# Mutations in a minibinder against inosine-5'-monophosphate dehydrogenase

The target is inosine-5'-monophosphate dehydrogenase from Aneurinibacillus.

Target sequence: MIVEQLMTRDVITISPSTPIQDAEKIMQEKNIRRLLVVENSKPVGIIVYRDMIGALNSPTILKETPIEWVMTRKLVTTSPDTNVIEAIHVLRRHKINALPVIDGDKLVGIITVVDLLHELTRRLENDPN

Starting binder sequence: SKAYRQYLISLFTDLAREILAVIREKTSAHDEVDAFEAELDRIVGPPEVDKDEFVRFLKRLLAFADRLDKESGGHLDQ

Folding the sequences together gives this model.
């Protein structure tokens, strides 16, 4: 069982130049709390709602500030052909809840701890022994 | 095999604890997290874990996480 089989392909993304206020609107409209930041199909960062709102507490950060000024640039990623057990170990080692899935330099999906638990629960339930 | 199933249960246990740790960090549902952690400890305490009991626990945990995700925005996925 590999990451490609369980990943979500429809990943909502923004560009580095997206203003914070627009990222906030997207998070509200889509009911999500994080956004991948992509430039030319390549992931360049991630922004989490709590960190974004925390950054707005600074008097030097404005709602018009591009997201690239406040985003996290270090990404932990995986590939579509990665074994799901290996992907679980990556999530645990880095203490993160989601892995962007990269093929070459391009974002192709996202896999999450919740998605993994859903599928693994289904498999364990259907195992006759 | 039974050995492979117990290995998977160990891995799922670790993931369940990670979800509970995230919920504790990002929400005020500390009493519910404590209850889930105590139940998990009881279920995985025996040398051979009852598969059906563990599956029922995971289903309850996932429903709990989904409810809190909708309420708090501390989403485990996008």
């Amino acid at each position: 069982m590999i990451v490609e089989q369980l990943m979500t392909r429809d990943v909502i993304t923004i560009s580095p130049s997206t203003p914070i206020q627009d990222a906030e609107k997207i998070m509200q409209e889509k009911n999500i709390r994080r956004l991948l930041v992509v430039e030319n199909s390549k992931p360049v960062g991630i922004i989490v709602y709590r960190d974004m709102i925390g950054a707005l507490n600074s008097p030097t950060i404005l709602k018009e500030t591009p997201i690239e000024w406040v985003m996290t640039r270090k990404l932990v990623t995986t590939s579509p052909d990665t074994n799901v057990i290996e992907a679980i170990h990556v999530l645990r080692r880095h203490k993160i809840n989601a892995l962007p899935v990269i093929d070459g330099d391009k974002l192709v999906g996202i896999i999450t701890v919740v998605d993994l638990l859903h599928e693994l629960t289904r498999r364990l339930e259907n195992d006759p022994n | 095999s039974k050995a492979y199933r117990q290995y998977l249960i160990s891995l799922f246990t670790d993931l369940a604890r990670e979800i509970l740790a995230v919920i504790r960090e990002k929400t005020s549902a500390h009493d519910e997290v404590d209850a889930f952690e105590a139940e998990l400890d009881r279920i995985v305490g025996p040398p051979e874990v009852d598969k059906d009991e563990f599956v029922r626990f995971l289903k309850r945990l996932l429903a709990f996480a989904d409810r809190l995700d909708k309420e708090s925005g501390g989403h485990l996925d996008q």

Nothing here is measured in a laboratory: the structures and the effect of each mutation are computed predictions.

## Round 1: L76M

According to the prediction, L76M makes the binder no better or worse at holding the target. L76, in the binder's C-terminal loop, only grazes target N97, and the more flexible methionine finds no stable partner. Binder K26 gains a contact with target R50, to no evident benefit. The starting design remains the parent sequence.

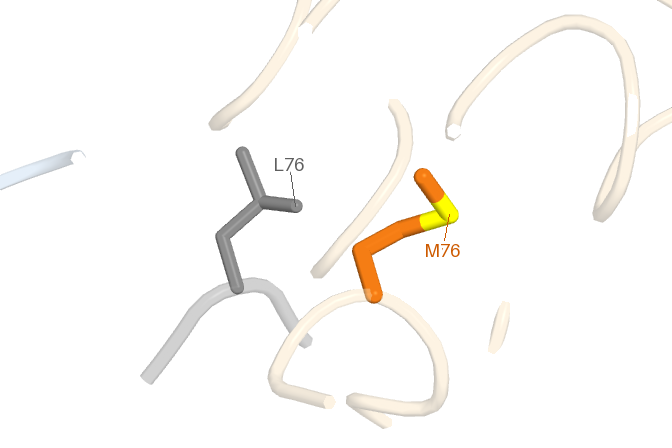
L76M, with the old binder laid onto the new pose, the old side chain gray and the new one orange; target residues, blue in close-ups, are too distant to be drawn. Each close-up shows one of several predicted models, with close polar atoms joined by dashes; some don't hold up in repeat predictions, and the text doesn't count them.

## Round 2: D14W

Introduced into the parent sequence, D14W produces a large gain in predicted binding. D14, on binder helix 1, rests against target R92 and forms a salt bridge with it. Tryptophan gives up the charge pair but keeps the packing and extends it to target L91 and V113.

The pose also shifts: binder Y7 meets target H89, binder I19 meets target V114, and binder K26 hydrogen-bonds to the backbone of target N31. Aspartate may be too short to use this patch well, although the local effect cannot be separated from the change in pose. D14W is carried forward.

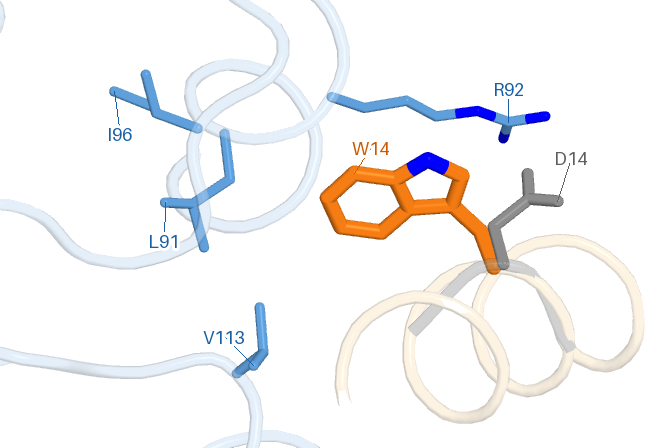
D14W beside target L91, R92, I96 and V113, with the old binder laid onto the new pose.

## Round 3: E18Q/D77F

The predicted binding outlook for E18Q/D77F is positive. On helix 1, E18 lies against target V113, whereas Q18 only brushes V113 and N97. In the binder's loop, D77 contacts target T112 and V114, hydrogen-bonding to T112 and to the V114 backbone. F77 covers the same residues with a nonpolar ring and no hydrogen bonds.

Elsewhere, the backbone of binder K26 bonds to target N31, and binder Q78 trades target I32 for I110. Binder W14 loses target V113, and binder H75 loses target I32. This round alone cannot assign the gain to either mutation, and both enter the parent sequence.

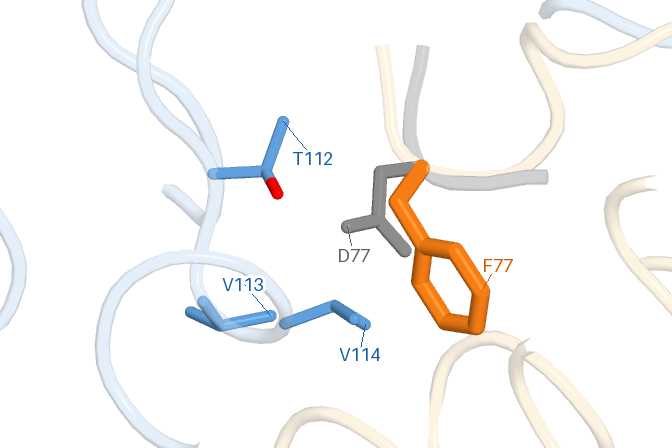
D77F with target T112, V113 and V114.

## Round 4: R5K

Incorporating R5K is not expected to alter affinity. R5, early in helix 1, hydrogen-bonds to the backbone of N129 at the end of the target chain. Lysine keeps the positive charge but makes only marginal contact there, suggesting that this peripheral bond contributes little. R5 stays.

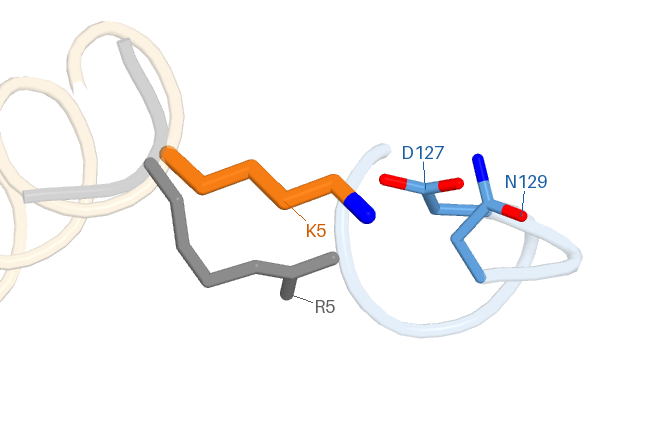
R5K near target D127 and N129.

## Round 5: W14F

The modelled outcome of W14F for engagement of the target is essentially no change. Like tryptophan, phenylalanine sits against target L91 and R92, and it also reaches I88. Binder Q18 gains a hydrogen bond to target N97, while binder L11 loses target R92. The smaller ring appears sufficient, so the indole itself is probably not required. The parent sequence keeps W14.

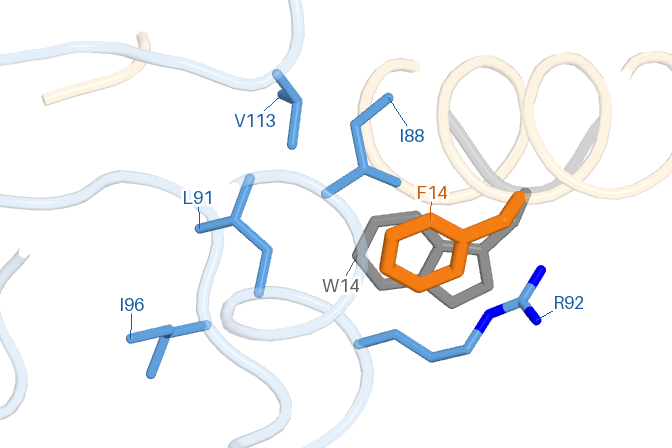
W14F among target I88, L91, R92, I96 and V113.

## Round 6: F12T/W14E

By the prediction, F12T/W14E leaves the binder about as good at holding the target. On helix 1, T12 still touches target L117, L120 and L124, as F12 does. E14 loses the tryptophan's contact with target L91 but stays against R92 and forms a salt bridge with it.

Binder R5 gains a salt bridge with target D127, binder L8 meets target L124, and binder Q18 bonds to the backbone of target I96. Binder L11, L15 and K51 lose packing against target I85, V113 and L124, respectively. An aromatic residue at position 14 thus appears dispensable in this combination, perhaps because glutamate reaches farther than aspartate or because other contacts compensate. Neither mutation is kept.

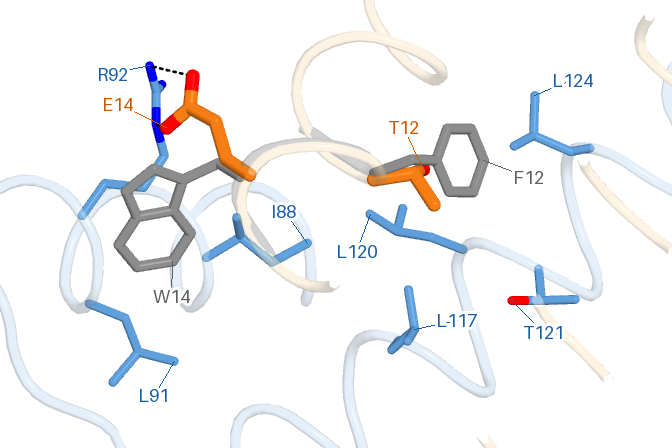
F12T/W14E with target I88, L91, R92, L117, L120, T121 and L124.

## Round 7: F12Y

Placed in the parent sequence, F12Y produces no net change in computed binding. Tyrosine retains the helix 1 contacts with target L120 and L124 but loses L117. In the loop, binder Q78 moves its hydrogen bond from the backbone of target I12 to that of D10. The leucine-rich surface seems to tolerate the added hydroxyl without rewarding it, and F12 is retained.

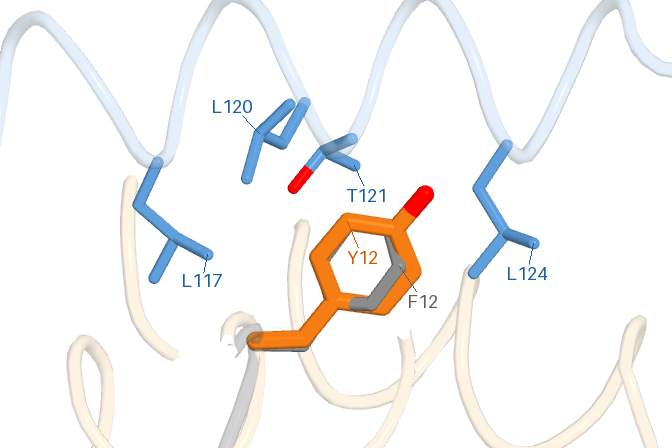
F12Y facing target L117, L120, T121 and L124.

## Round 8: L15I/F77T

For L15I/F77T, the predicted binding outlook is negative. L15 on helix 1 fits against a hydrophobic patch of target I88, V113, L116 and L117. Isoleucine, which branches nearer the backbone, no longer reaches L116. In the loop, F77 lies over target T112 and V114, whereas T77 hydrogen-bonds to T112 and touches V113 and V114. Binder L11 also picks up target H89.

Shallower packing at position 15, loss of the ring at position 77, or both could account for the decline. The parent sequence is unchanged.

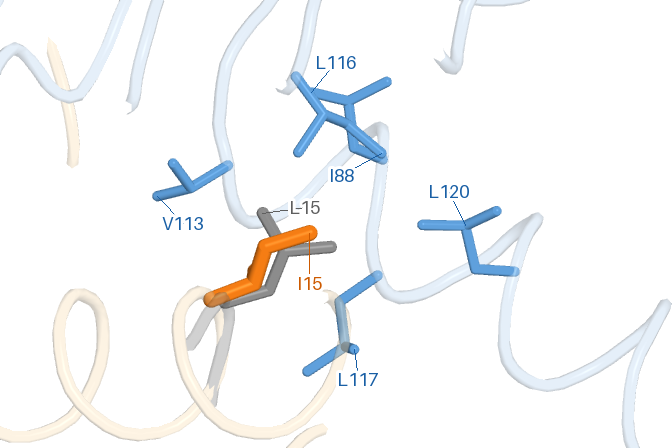
L15I among target I88, V113, L116, L117 and L120.

## Round 9: Q18E

Incorporating Q18E is predicted to leave affinity about the same. Q18 skims target N97 and V113, and the restored glutamate skims only V113, so charge at this helix 1 position seems unimportant. Because this variant keeps F77 while undoing E18Q, it points to D77F as the source of the gain in round 3. Q18 stays.

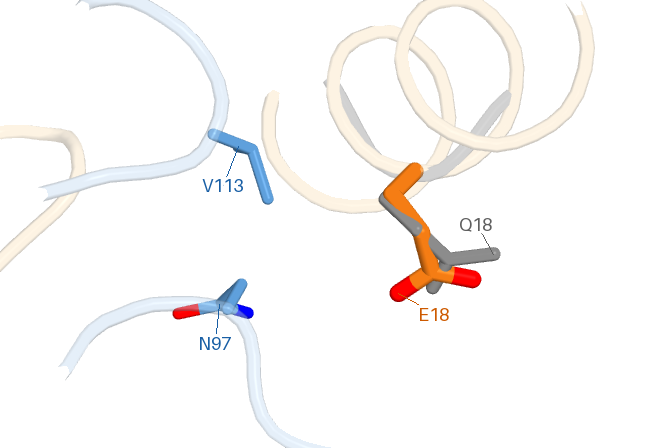
Q18E near target N97 and V113.

## Round 10: S10E

The computed outcome of S10E is no appreciable change in engagement of the target. S10 on helix 1 lies just within reach of target R92. Glutamate could in principle pair with that arginine, but it makes no persistent target contact in the model. The mutation is not adopted.

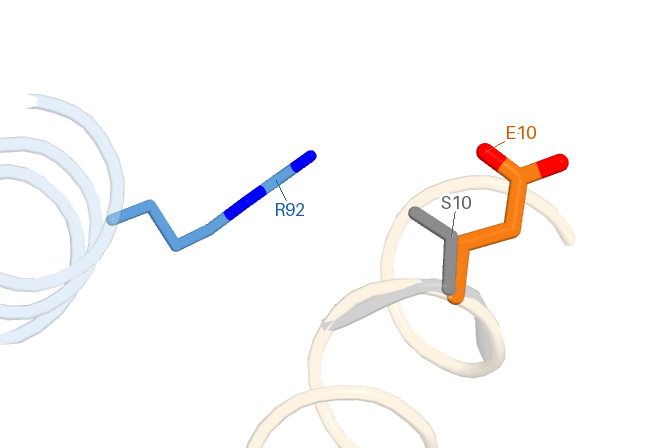
S10E and target R92.

## Round 11: V22N

According to the prediction, V22N neither strengthens nor weakens the binder's hold on the target. V22 on helix 1 rests against N97 in a target loop, and the polar asparagine keeps only a glancing contact. Binder K26 loses its bond to the backbone of target N31, while binder K59 gains packing against target E125. These changes may be minor or may offset each other. V22 remains.

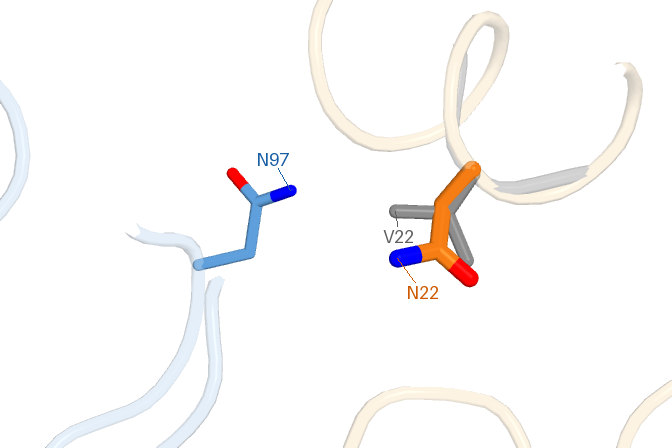
V22N beside target N97.

## Round 12: R5T

Introduced into the parent sequence, R5T yields no net change in predicted binding. The short, neutral threonine loses the hydrogen bond to the backbone of target N129 and has no lasting target contact, while binder K59 again settles against target E125. Together with R5K, this suggests that position 5 needs neither length nor charge. R5 is kept.

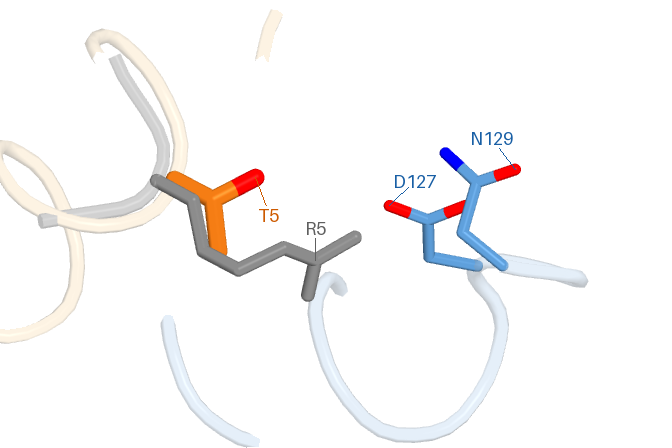
R5T with target D127 and N129.

## Round 13: A16T

The modelled binding outlook for A16T is neutral. Alanine and threonine at this helix 1 position both make only slight contact with target L117, so the added bulk finds little to pack against. Binder W14 regains target V113 without evident benefit. The parent sequence keeps A16.

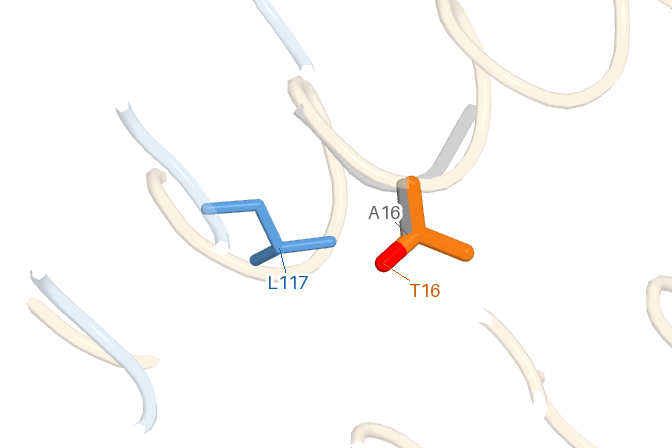
A16T near target L117.

## Round 14: D66E

Incorporating D66E is expected to leave affinity unaltered. D66 on binder helix 3 hydrogen-bonds to target H118. Glutamate, longer by a methylene group, loses the bond and merely brushes the histidine, suggesting that this polar contact carries little weight. D66 is retained.

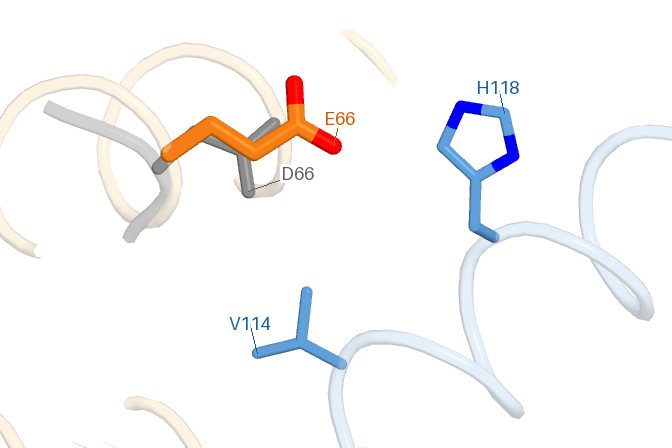
D66E with target V114 and H118.

## Round 15: L11E/H75Y

The predicted outcome of L11E/H75Y for engagement of the target is about even. On helix 1, L11 sits against target I85 and R92, whereas E11 forms a hydrogen bond with target H89 and a salt bridge with R92. In the loop, H75 touches target I12. Y75 keeps that contact, adds target D10 and K30, and hydrogen-bonds to D10.

Binder Q78 also bonds to the backbone of target D10, while binder Y7 loses its packing against target H89. The new polar interactions may only repay the lost packing and the cost of shedding water. Neither mutation is carried forward.

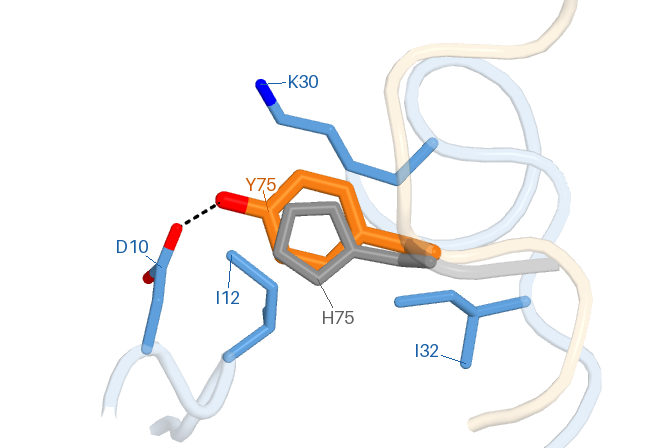
H75Y among target D10, I12, K30 and I32.

## Round 16: I19V

As predicted, the binder holds the target about equally well with I19V. I19 on helix 1 spans target V113, V114 and L117, and the shorter valine loses L117, as does binder L58. Meanwhile, binder Q18 and K59 gain packing against target V113 and E125, respectively, and binder Q78 bonds to the backbone of target D10. A smaller aliphatic side chain appears adequate, but I19 stays.

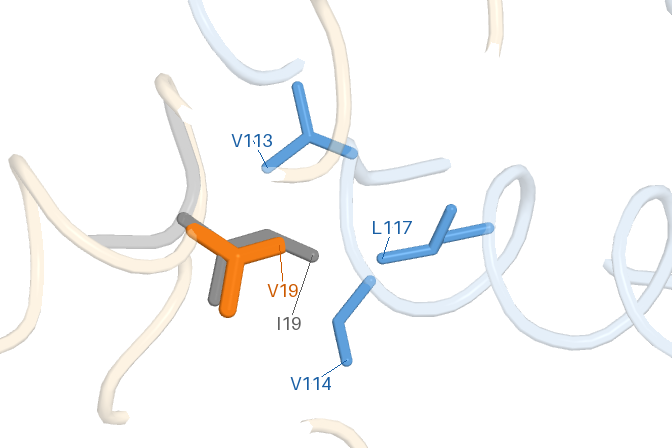
I19V facing target V113, V114 and L117.

## Round 17: F77Q

Placed in the parent sequence, F77Q produces a loss in predicted binding. Glutamine touches target T112 and V114 just as phenylalanine does, and binder Q18 gains packing against target V113, so the contacts alone do not explain the loss. A plausible inference, consistent with the D77 and T77 variants, is that a nonpolar ring covers the methyl groups of this patch better than a polar side chain. F77 is retained.

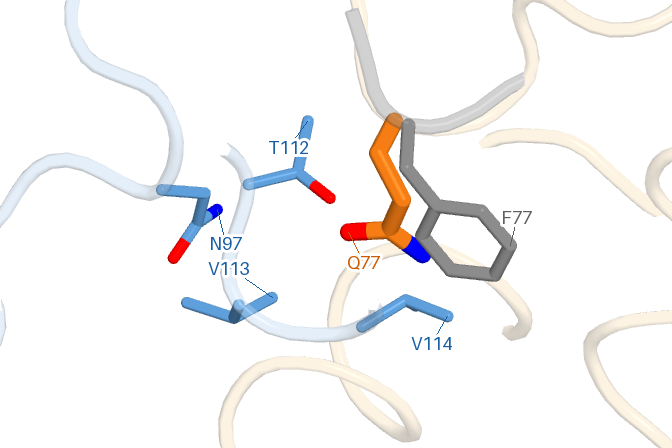
F77Q with target N97, T112, V113 and V114.

## The design carrying D14W/E18Q/D77F

The best design overall carries D14W/E18Q/D77F. It ranks far above the starting design, and its interface is predicted with confidence.

Final binder sequence: SKAYRQYLISLFTWLARQILAVIREKTSAHDEVDAFEAELDRIVGPPEVDKDEFVRFLKRLLAFADRLDKESGGHLFQ

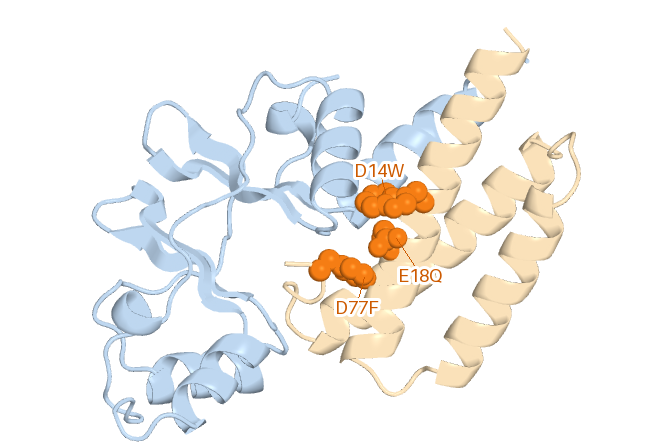
The whole final complex, with the target pale blue, the binder pale orange and the side chains that differ from the start shown as orange spheres.

The predictions favor a hydrophobic binder face laid along the target's helices. On helix 1, F12, L15 and I19 cover target I88 and the stretch from V113 to L124. On helix 3, F54, V55, L58 and L62 meet the stretch from target L117 to E125, although these binder positions are not varied. Tyrosine at position 12 and valine at 19 are tolerated.

The clearest preferences lie at binder positions 14 and 77. Position 14 favors tryptophan or phenylalanine against target L91 and R92, with glutamate also accepted alongside F12T. Position 77 favors phenylalanine over target T112 and V114. The substitutions tried at binder positions 5, 10, 16, 18, 22, 66 and 76 make little difference, as do the added polar contacts of L11E/H75Y.

The predictions argue against aspartate at position 14 and against the polar residues tried at 77, even those that form hydrogen bonds. Threonine at 77 is tested only together with L15I, so its own effect is uncertain, and leucine remains the safer choice at position 15.